A leucine at the start of a short helix sits in the middle of this site, with hydrophobic helical residues on one side of it and an acidic loop on the other. The target is an ArsR family transcriptional regulator from an unclassified Aquabacterium, possibly just one domain of it, and the binder is a nanobody of 123 residues.

Target sequence: MNVSASVAKIVGVLSCYLRQNPLASDTLVGIAQWWLKSDEVSLVDLAHALKQMEQAGVIEASNAADGQVRYRRTGLNAKVDEALDRFIADS

Starting nanobody: QVQLQESGGGLVQAGGSLRLSCAASGRTSSINLVGWFRQAPGKEREFVTAINVVDLSTNYADSVKGRFTISRDNAKNTAYLQMNSLKPEDTAVYYCAGTGRIRARRVEEYKYWGQGTQVTVSS

In silico complex, binder last:
Amino acid sequence: MNVSASVAKIVGVLSCYLRQNPLASDTLVGIAQWWLKSDEVSLVDLAHALKQMEQAGVIEASNAADGQVRYRRTGLNAKVDEALDRFIADS
Amino acid sequence: QVQLQESGGGLVQAGGSLRLSCAASGRTSSINLVGWFRQAPGKEREFVTAINVVDLSTNYADSVKGRFTISRDNAKNTAYLQMNSLKPEDTAVYYCAGTGRIRARRVEEYKYWGQGTQVTVSS
Repeated sequence: MNVSASVAKIVGVLSCYLRQNPLASDTLVGIAQWWLKSDEVSLVDLAHALKQMEQAGVIEASNAADGQVRYRRTGLNAKVDEALDRFIADS
Repeated sequence: QVQLQESGGGLVQAGGSLRLSCAASGRTSSINLVGWFRQAPGKEREFVTAINVVDLSTNYADSVKGRFTISRDNAKNTAYLQMNSLKPEDTAVYYCAGTGRIRARRVEEYKYWGQGTQVTVSS
């Protein structure tokens, strides 16, 4: 089964968002609501997209003091910018 | 399509406990929230609780907080509702429900429904 088309589209949208909003940080549900502007995106697919970006070194997860997991881009440097741009081009 | 199947209802004395199960099958990736509603005779169906299938965050109606706990076994696509300190006012048909919404507490926001299981709490 090929899940990559939906996940690839989500990766592209997230990458574009992080290029425009390099200090953004939010939870899984917050990302769906505010970065994707969706109240019905598959959270399973979003989690897969975030994992792919984490494995590529462009997003990191951290535990906040409230116990919630938040995601943000790993750095504000040209290397992360270029990786995000590749995701956008490939999406 | 998603199918939801409840089990675990029954008769219990006040102060007692029951555990309900809701097994989901079919295209379960269509569901972001799984939860429970209940309907007492003569009343509208009301929200009890829901769990997010990915981050496992939970939402409870005020009337059940501290007494009911929802949990999920991701490997089995099954949600559980542990009901403790049961009161006669908890008597209702309990319906498992699923939605593709990310936030939902209203009946009309839930697309998939089980057939219901009766919980009766005697004094």

Numbering runs sequentially along each chain and follows no antibody scheme. All structures here are modelled, and every effect on binding is a computed judgement of the interface, with nothing measured.

The leucine is target L43. The target's loop from S38 to S42 leads into it, V44 and D45 follow it, and a neighbouring helix supplies L28, V29, A32 and Q33. In the starting model, binder N32 in CDR1 hydrogen-bonds to the backbone of target V41 and L43, and binder V54 in CDR2 rests against target L28, L43 and V44. From CDR3, R101 forms a salt bridge with target D39, I102 lies against target V29, D39 and L43, and R103 hydrogen-bonds to target Q33. Each mutant is made from the current lead and compared with it, beginning with the starting design.

The binder replacement V54->S has a strongly negative predicted effect. Valine sits among the hydrophobic side chains of target L28, L43 and V44, whereas the serine mutant cannot be placed on the target with confidence. A small hydroxyl side chain probably covers too little of this patch and finds no polar partner there. Valine stays.

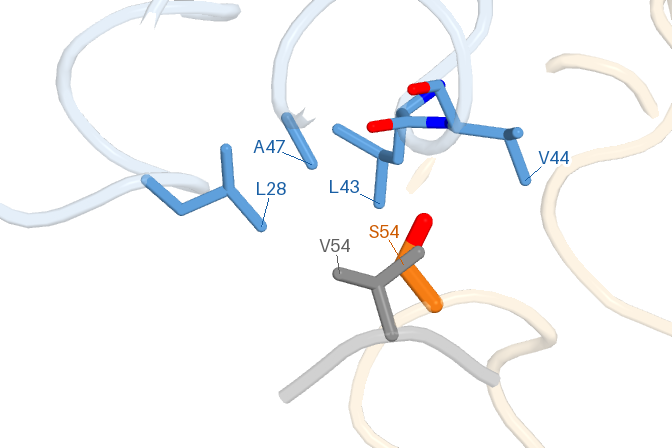
Close-up of V54->S, with the old side chain in gray, the new one in orange and target L28, L43, V44 and A47 in blue. These views use one predicted model apiece and draw its polar contacts as dashes; the description keeps to bonds found in a majority of the models.

For N32->Q in CDR1, the predicted effect is strongly negative. The asparagine hydrogen-bonds to the backbone of target V41 and L43 and also leans on L43; with glutamine, no reliable complex emerges. The amide is the same but sits one carbon farther out. Backbone partners have little freedom to adjust, so the extra reach may spoil the fit.

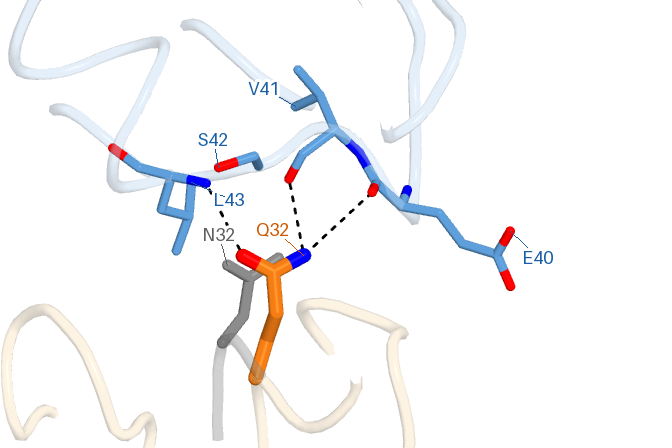
N32->Q beside target E40, V41, S42 and L43.

N32->W also gives a strongly negative predicted effect, and the binding mode becomes uncertain. Tryptophan could in principle offer target L43 more hydrophobic surface, but its large, rigid ring is unlikely to reproduce the backbone hydrogen bonds of a compact amide. The current lead keeps N32.

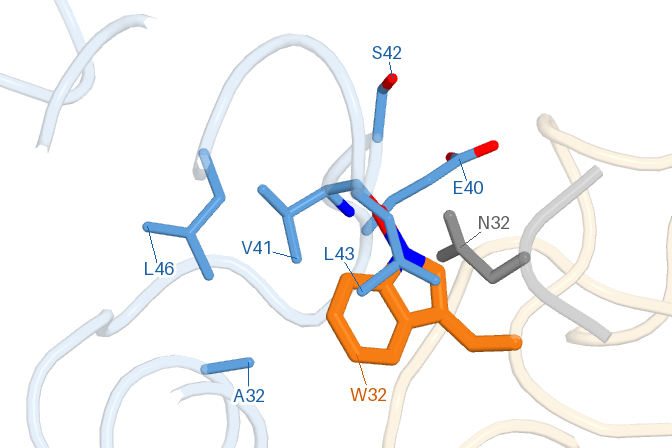
N32->W among target A32, E40, V41, S42, L43 and L46.

The predicted effect of N52->P, in CDR2, is negative. The asparagine only grazes target V29 and L43, and proline keeps no consistent contact. Nearby, binder L56 picks up a contact with target V29 while binder V54 loses its contact with target L28. These shifts suggest that position 52 helps shape CDR2, and that proline's constrained backbone repositions its neighbours. The mutant is dropped.

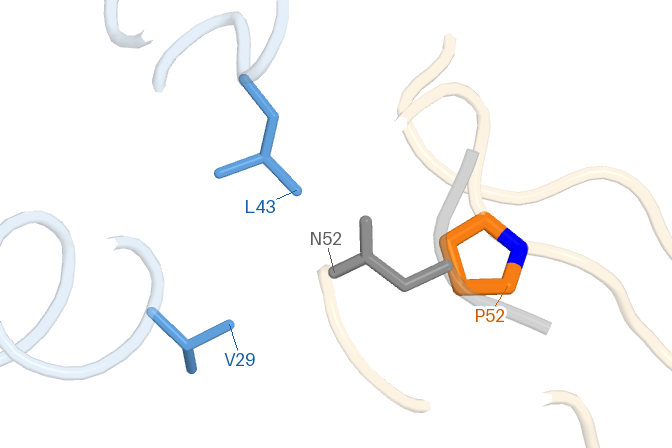
N52->P near target V29 and L43.

With S29->N in CDR1, the predicted effect is positive. The serine makes only a glancing contact with target S42. The asparagine residue makes a backbone hydrogen bond with S42 and lies against target V44, so CDR1 now engages the place where the target's loop becomes a helix. A slightly longer polar side chain seems to suit this mixed polar and hydrophobic edge. This mutant becomes the current lead.

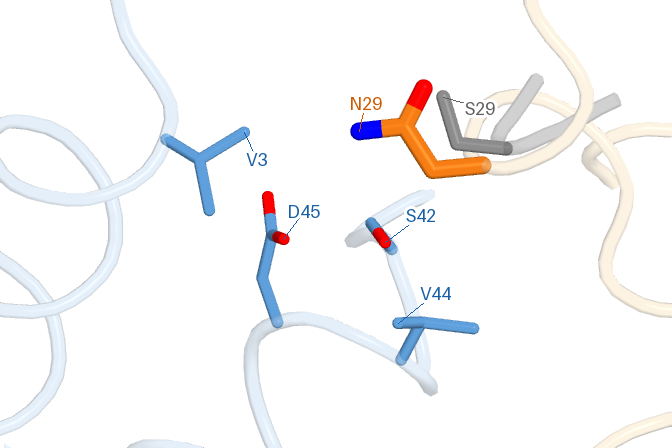
S29->N with target V3, S42, V44 and D45.

R101->N, in CDR3, comes out with a negative predicted effect. Arginine forms a salt bridge with target D39, while the shorter, neutral asparagine merely brushes D39 and E40. Losing both reach and positive charge beside an acidic loop is a likely cause, although this replacement does not separate the two. R101 is retained.

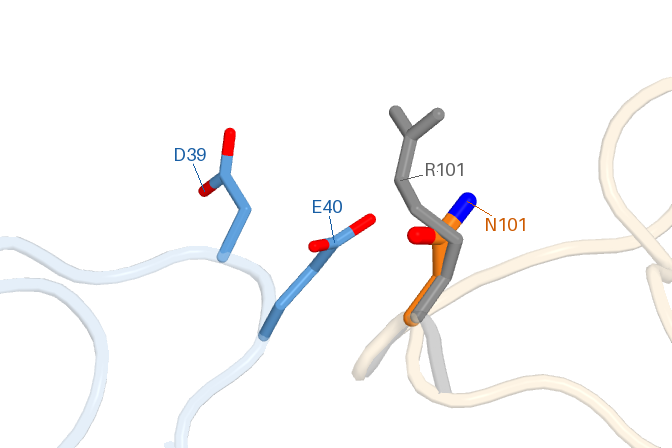
R101->N facing target D39 and E40.

Making the same replacement two residues along, R103->N, has an essentially neutral predicted effect. Although R103 hydrogen-bonds to target Q33 in the starting model, in the current lead it only skims target V29 and Q33, and asparagine has no persistent contact at all. There appears to be little to lose here, unlike at R101. With nothing gained, the current lead is unchanged.

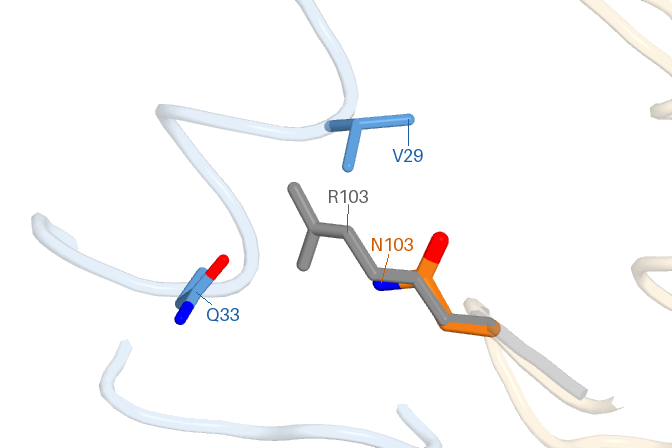
R103->N near target V29 and Q33.

At the CDR3 position between those arginines, I102->Y has a positive predicted effect. Isoleucine contacts target V29, D39 and L43 and shares a backbone-to-backbone hydrogen bond with D39. Tyrosine keeps contact with those residues and extends to target A32, Q33, S38, E40 and V41. The hydrogen bond with D39 gives way to bonds with the backbone of S38, E40 and V41.

Tyrosine seems well matched to this space between helix and loop, with a ring to cover nonpolar surface and a hydroxyl that can pair with backbone groups. Binder R101 loses its salt bridge with target D39 in this mutant, but the new contacts apparently outweigh it. Y102 is carried forward in the current lead.

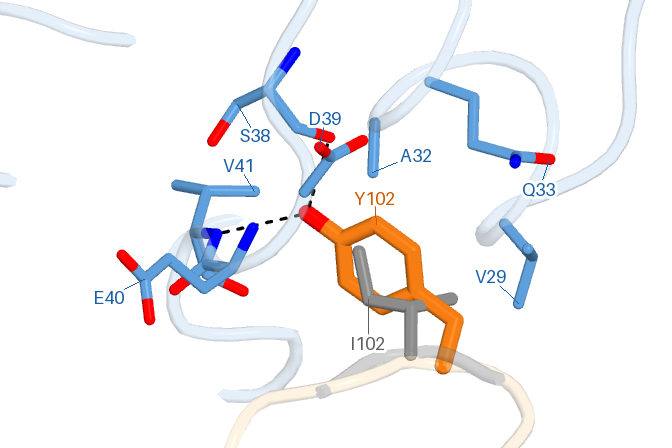
I102->Y surrounded by target V29, A32, Q33, S38, D39, E40 and V41.

Y102->V produces a strongly negative predicted effect. Valine still touches target V29 and L43, but the contacts with A32, Q33 and the loop from S38 to V41 disappear, along with the hydrogen bonds. Hydrophobic character alone is evidently insufficient when the side chain is too short to reach the loop. Tyrosine remains.

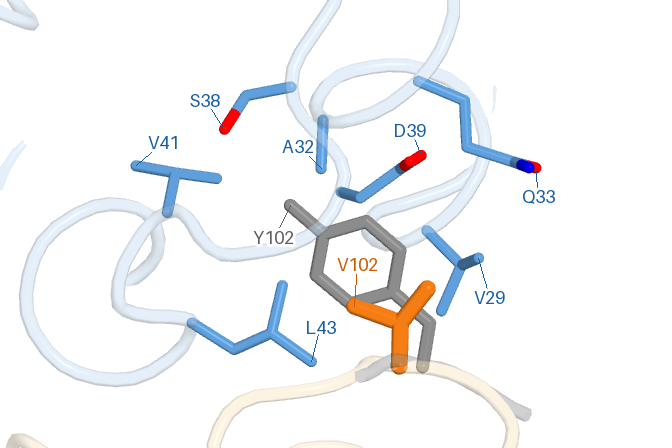
Y102->V with target V29, A32, Q33, S38, D39, V41 and L43.

Back in CDR2, the predicted effect of V54->Y is strongly negative. Valine's contacts with target L28, L43 and V44 give way to a complex that cannot be modelled with any certainty. Taken with the serine mutant, this suggests a snug hydrophobic seat that suits neither a small polar group nor a large aromatic one. V54 is kept.

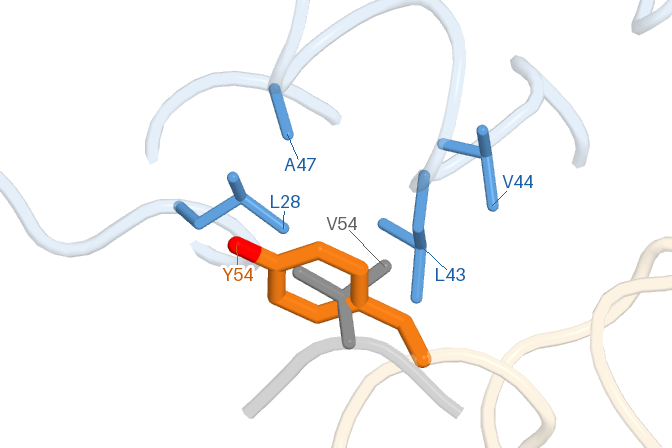
V54->Y against target L28, L43, V44 and A47.

N52->F carries a strongly negative predicted effect. Phenylalanine does settle against target L43, where asparagine has only a faint contact with V29 and L43, so the contacts alone do not explain the result. As with proline, a disturbance of CDR2 is possible, here perhaps through crowding. The current lead retains N52.

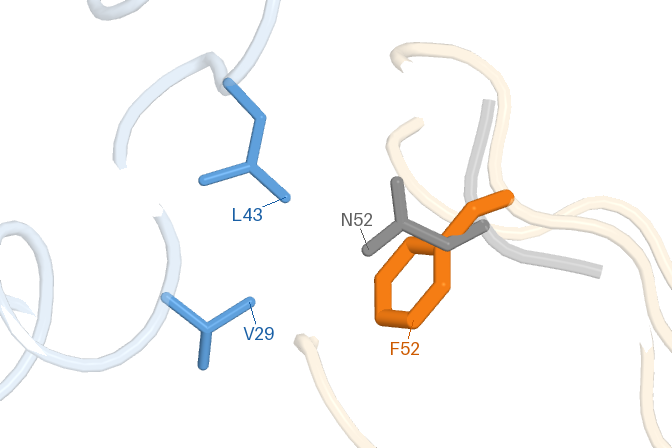
N52->F next to target V29 and L43.

For N32->T, the predicted effect is strongly negative, and the nanobody's position on the target is left in doubt. Threonine is small and polar, but its branched side chain carries a hydroxyl where asparagine offers an amide that can both donate and accept. The bonds to the backbone of target V41 and L43 appear to need that particular geometry. The replacement is not kept.

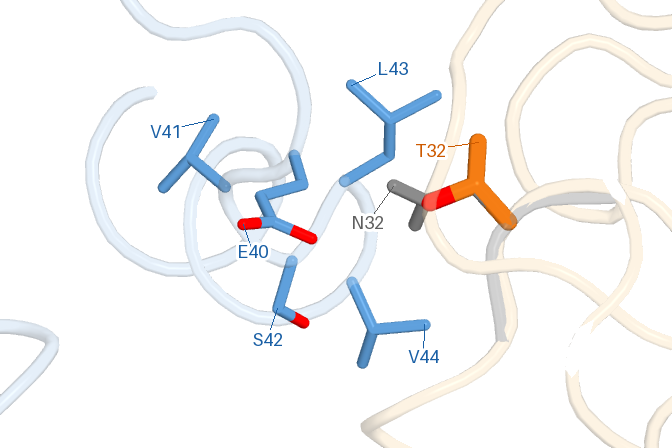
N32->T, laid onto the earlier design's pose, with target E40, V41, S42, L43 and V44.

Replacing the CDR1 asparagine introduced earlier, N29->L, has a strongly negative predicted effect. In the current lead, N29 hydrogen-bonds to target D45 in addition to making its backbone bond with target S42. Leucine lies against target V44 but makes neither bond. Since the two side chains are similar in size, the result points to polar contacts as the main value of this position. N29 stays.

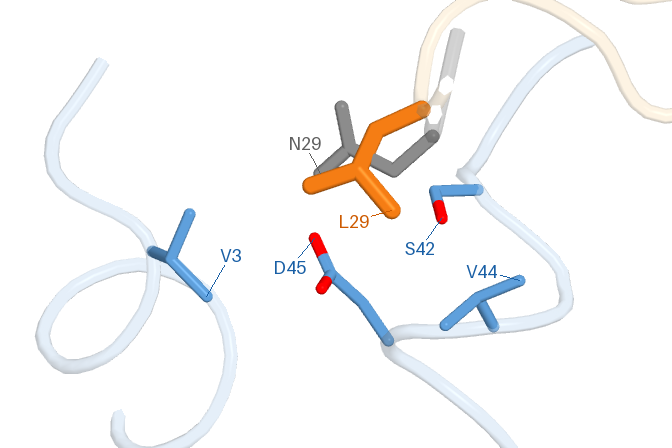
N29->L beside target V3, S42, V44 and D45.

The CDR2 replacement D55->L yields a positive predicted effect. Aspartate hardly reaches target V29, whereas leucine rests against target L28, extending the hydrophobic contact made by binder V54 next door. Removing a negative charge from beside a nonpolar patch, on a site that is already acidic, may also help. The L55 mutant takes over as the current lead.

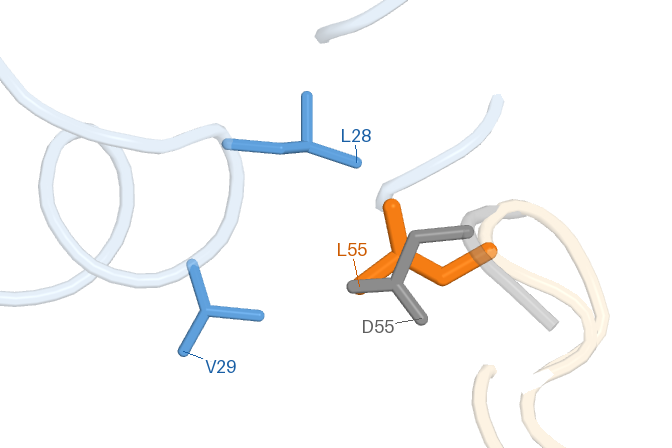
D55->L with target L28 and V29.

L55->M gives a negative predicted effect. Both side chains contact target L28, so the change is not explained by a lost partner. Methionine is more flexible and lacks leucine's branching, and it may fit less closely or cost more to hold in place. Leucine is retained.

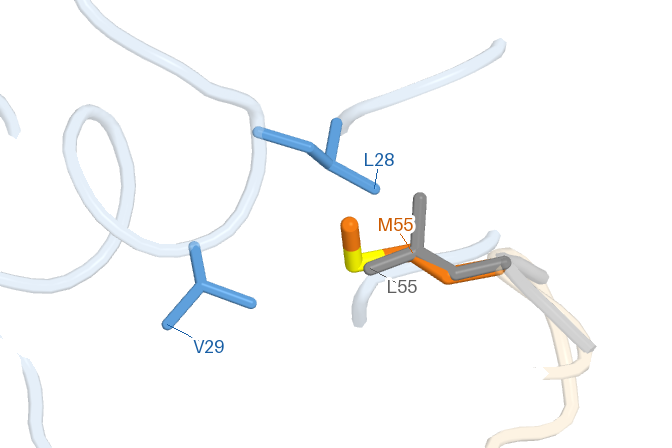
L55->M with target L28 and V29.

In CDR3, the predicted effect of G100->L is about neutral. Glycine sits at the fringe of target D39 and E40. Leucine makes a firmer contact with E40, but binder Y102 loses its own contact with that residue. One contact seems simply to be traded for another, and an acidic loop offers a hydrophobic side chain little else. The current lead keeps G100.

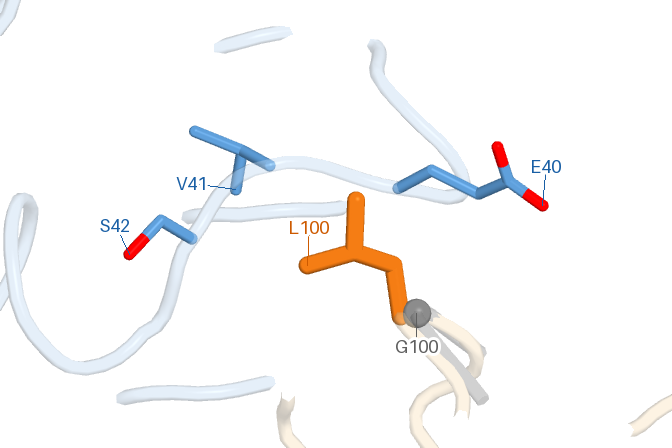
G100->L near target E40, V41 and S42.

Y102->T has a strongly negative predicted effect. Of the broad surface that tyrosine covers, threonine touches only target L43, and the hydrogen bonds to the backbone of target S38, E40 and V41 are gone. A hydroxyl on so short a side chain presumably cannot reach them. Together with valine and the original isoleucine, this argues that the position rewards tyrosine's combination of length, ring surface and polar tip, and Y102 stays.

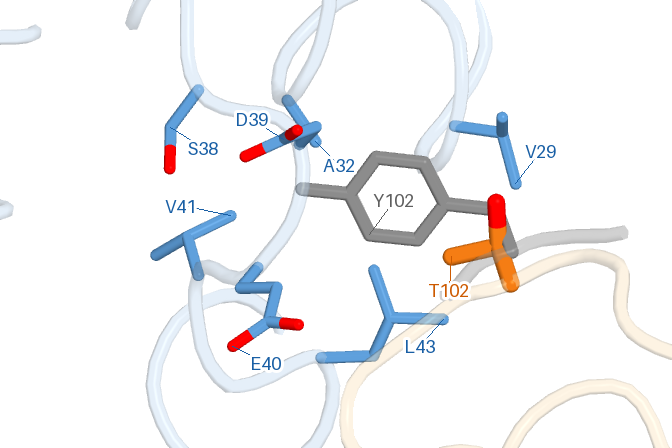
Y102->T among target V29, A32, S38, D39, E40, V41 and L43.

With N29->G, the predicted effect is negative. Glycine preserves the backbone hydrogen bond with target S42 but gives up the contact with target V44 and the hydrogen bond to target D45. The asparagine side chain therefore appears to contribute in its own right. The surviving backbone bond may be why the loss is milder than with leucine. Asparagine is kept.

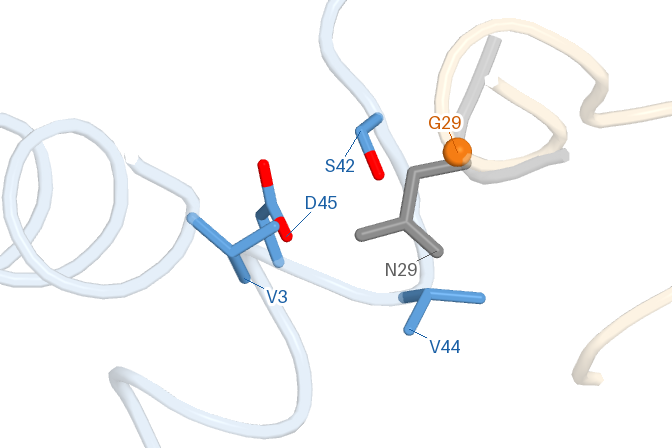
N29->G beside target V3, S42, V44 and D45.

The predicted effect of N32->Y is strongly negative. In place of asparagine's hydrogen bonds to the backbone of target V41 and L43, there is no dependable binding arrangement. Tyrosine pairs well with the target's backbone from binder position 102, but here it is probably far too long. Like glutamine, tryptophan and threonine, it cannot stand in for N32, and the current lead is unchanged.

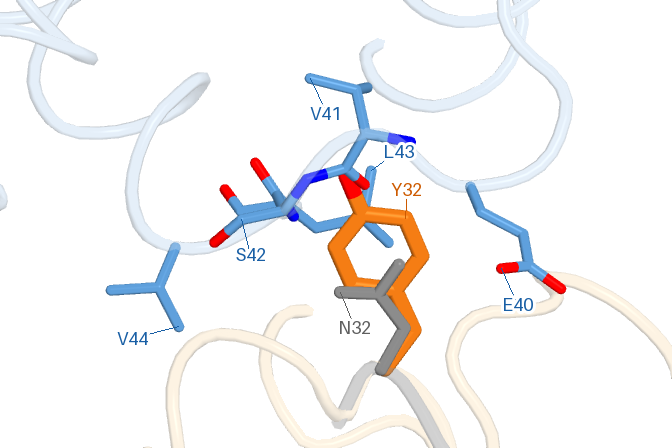
N32->Y, laid onto the earlier design's pose, with target E40, V41, S42, L43 and V44.

The best design overall is S29->N/D55->L/I102->Y, with one replacement in each CDR. Its predicted effect relative to the starting nanobody is strongly positive, and its interface is modelled with confidence.

Final nanobody: QVQLQESGGGLVQAGGSLRLSCAASGRTNSINLVGWFRQAPGKEREFVTAINVVLLSTNYADSVKGRFTISRDNAKNTAYLQMNSLKPEDTAVYYCAGTGRYRARRVEEYKYWGQGTQVTVSS

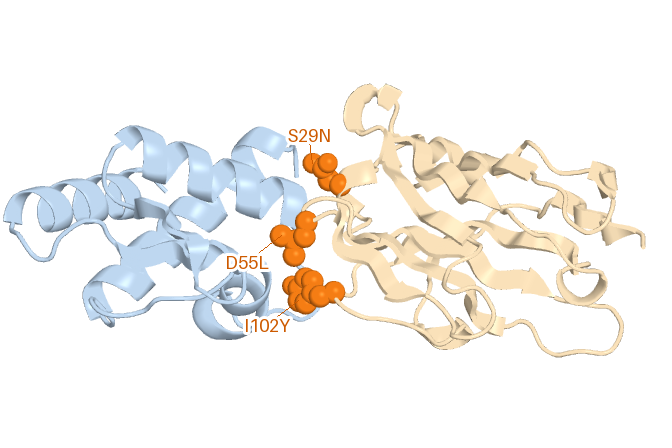
The whole final complex, with the target in pale blue, the binder in pale orange and the side chains that differ from the start as orange spheres.

On this target, the predictions favor a binder that covers the hydrophobic surface around L43 while hydrogen-bonding to the backbone of the adjoining loop. Binder positions 32, 54 and 102 carry the core of that interface. Position 32 calls for asparagine, bonded to the backbone of target V41 and L43. Position 54 calls for a compact hydrophobic residue, valine among those tried, against target L28, L43 and V44. Position 102 does best with tyrosine, spanning from target V29 and L43 to the backbone of S38, E40 and V41.

Around that core, the predictions favor asparagine at binder position 29 for target S42, V44 and D45, and leucine over aspartate or methionine at position 55 for target L28. Arginine is preferred to asparagine at position 101, though that comparison predates Y102, and in the final design R101 lies against target E40 without its salt bridge. Positions 100 and 103 each tolerate the one replacement tried, without benefit. The changes to avoid are departures from asparagine at 32, a small polar or bulky aromatic residue at 54, short side chains at 102, leucine or glycine at 29, and proline or phenylalanine at 52, where the original asparagine is favored despite making little contact with the target.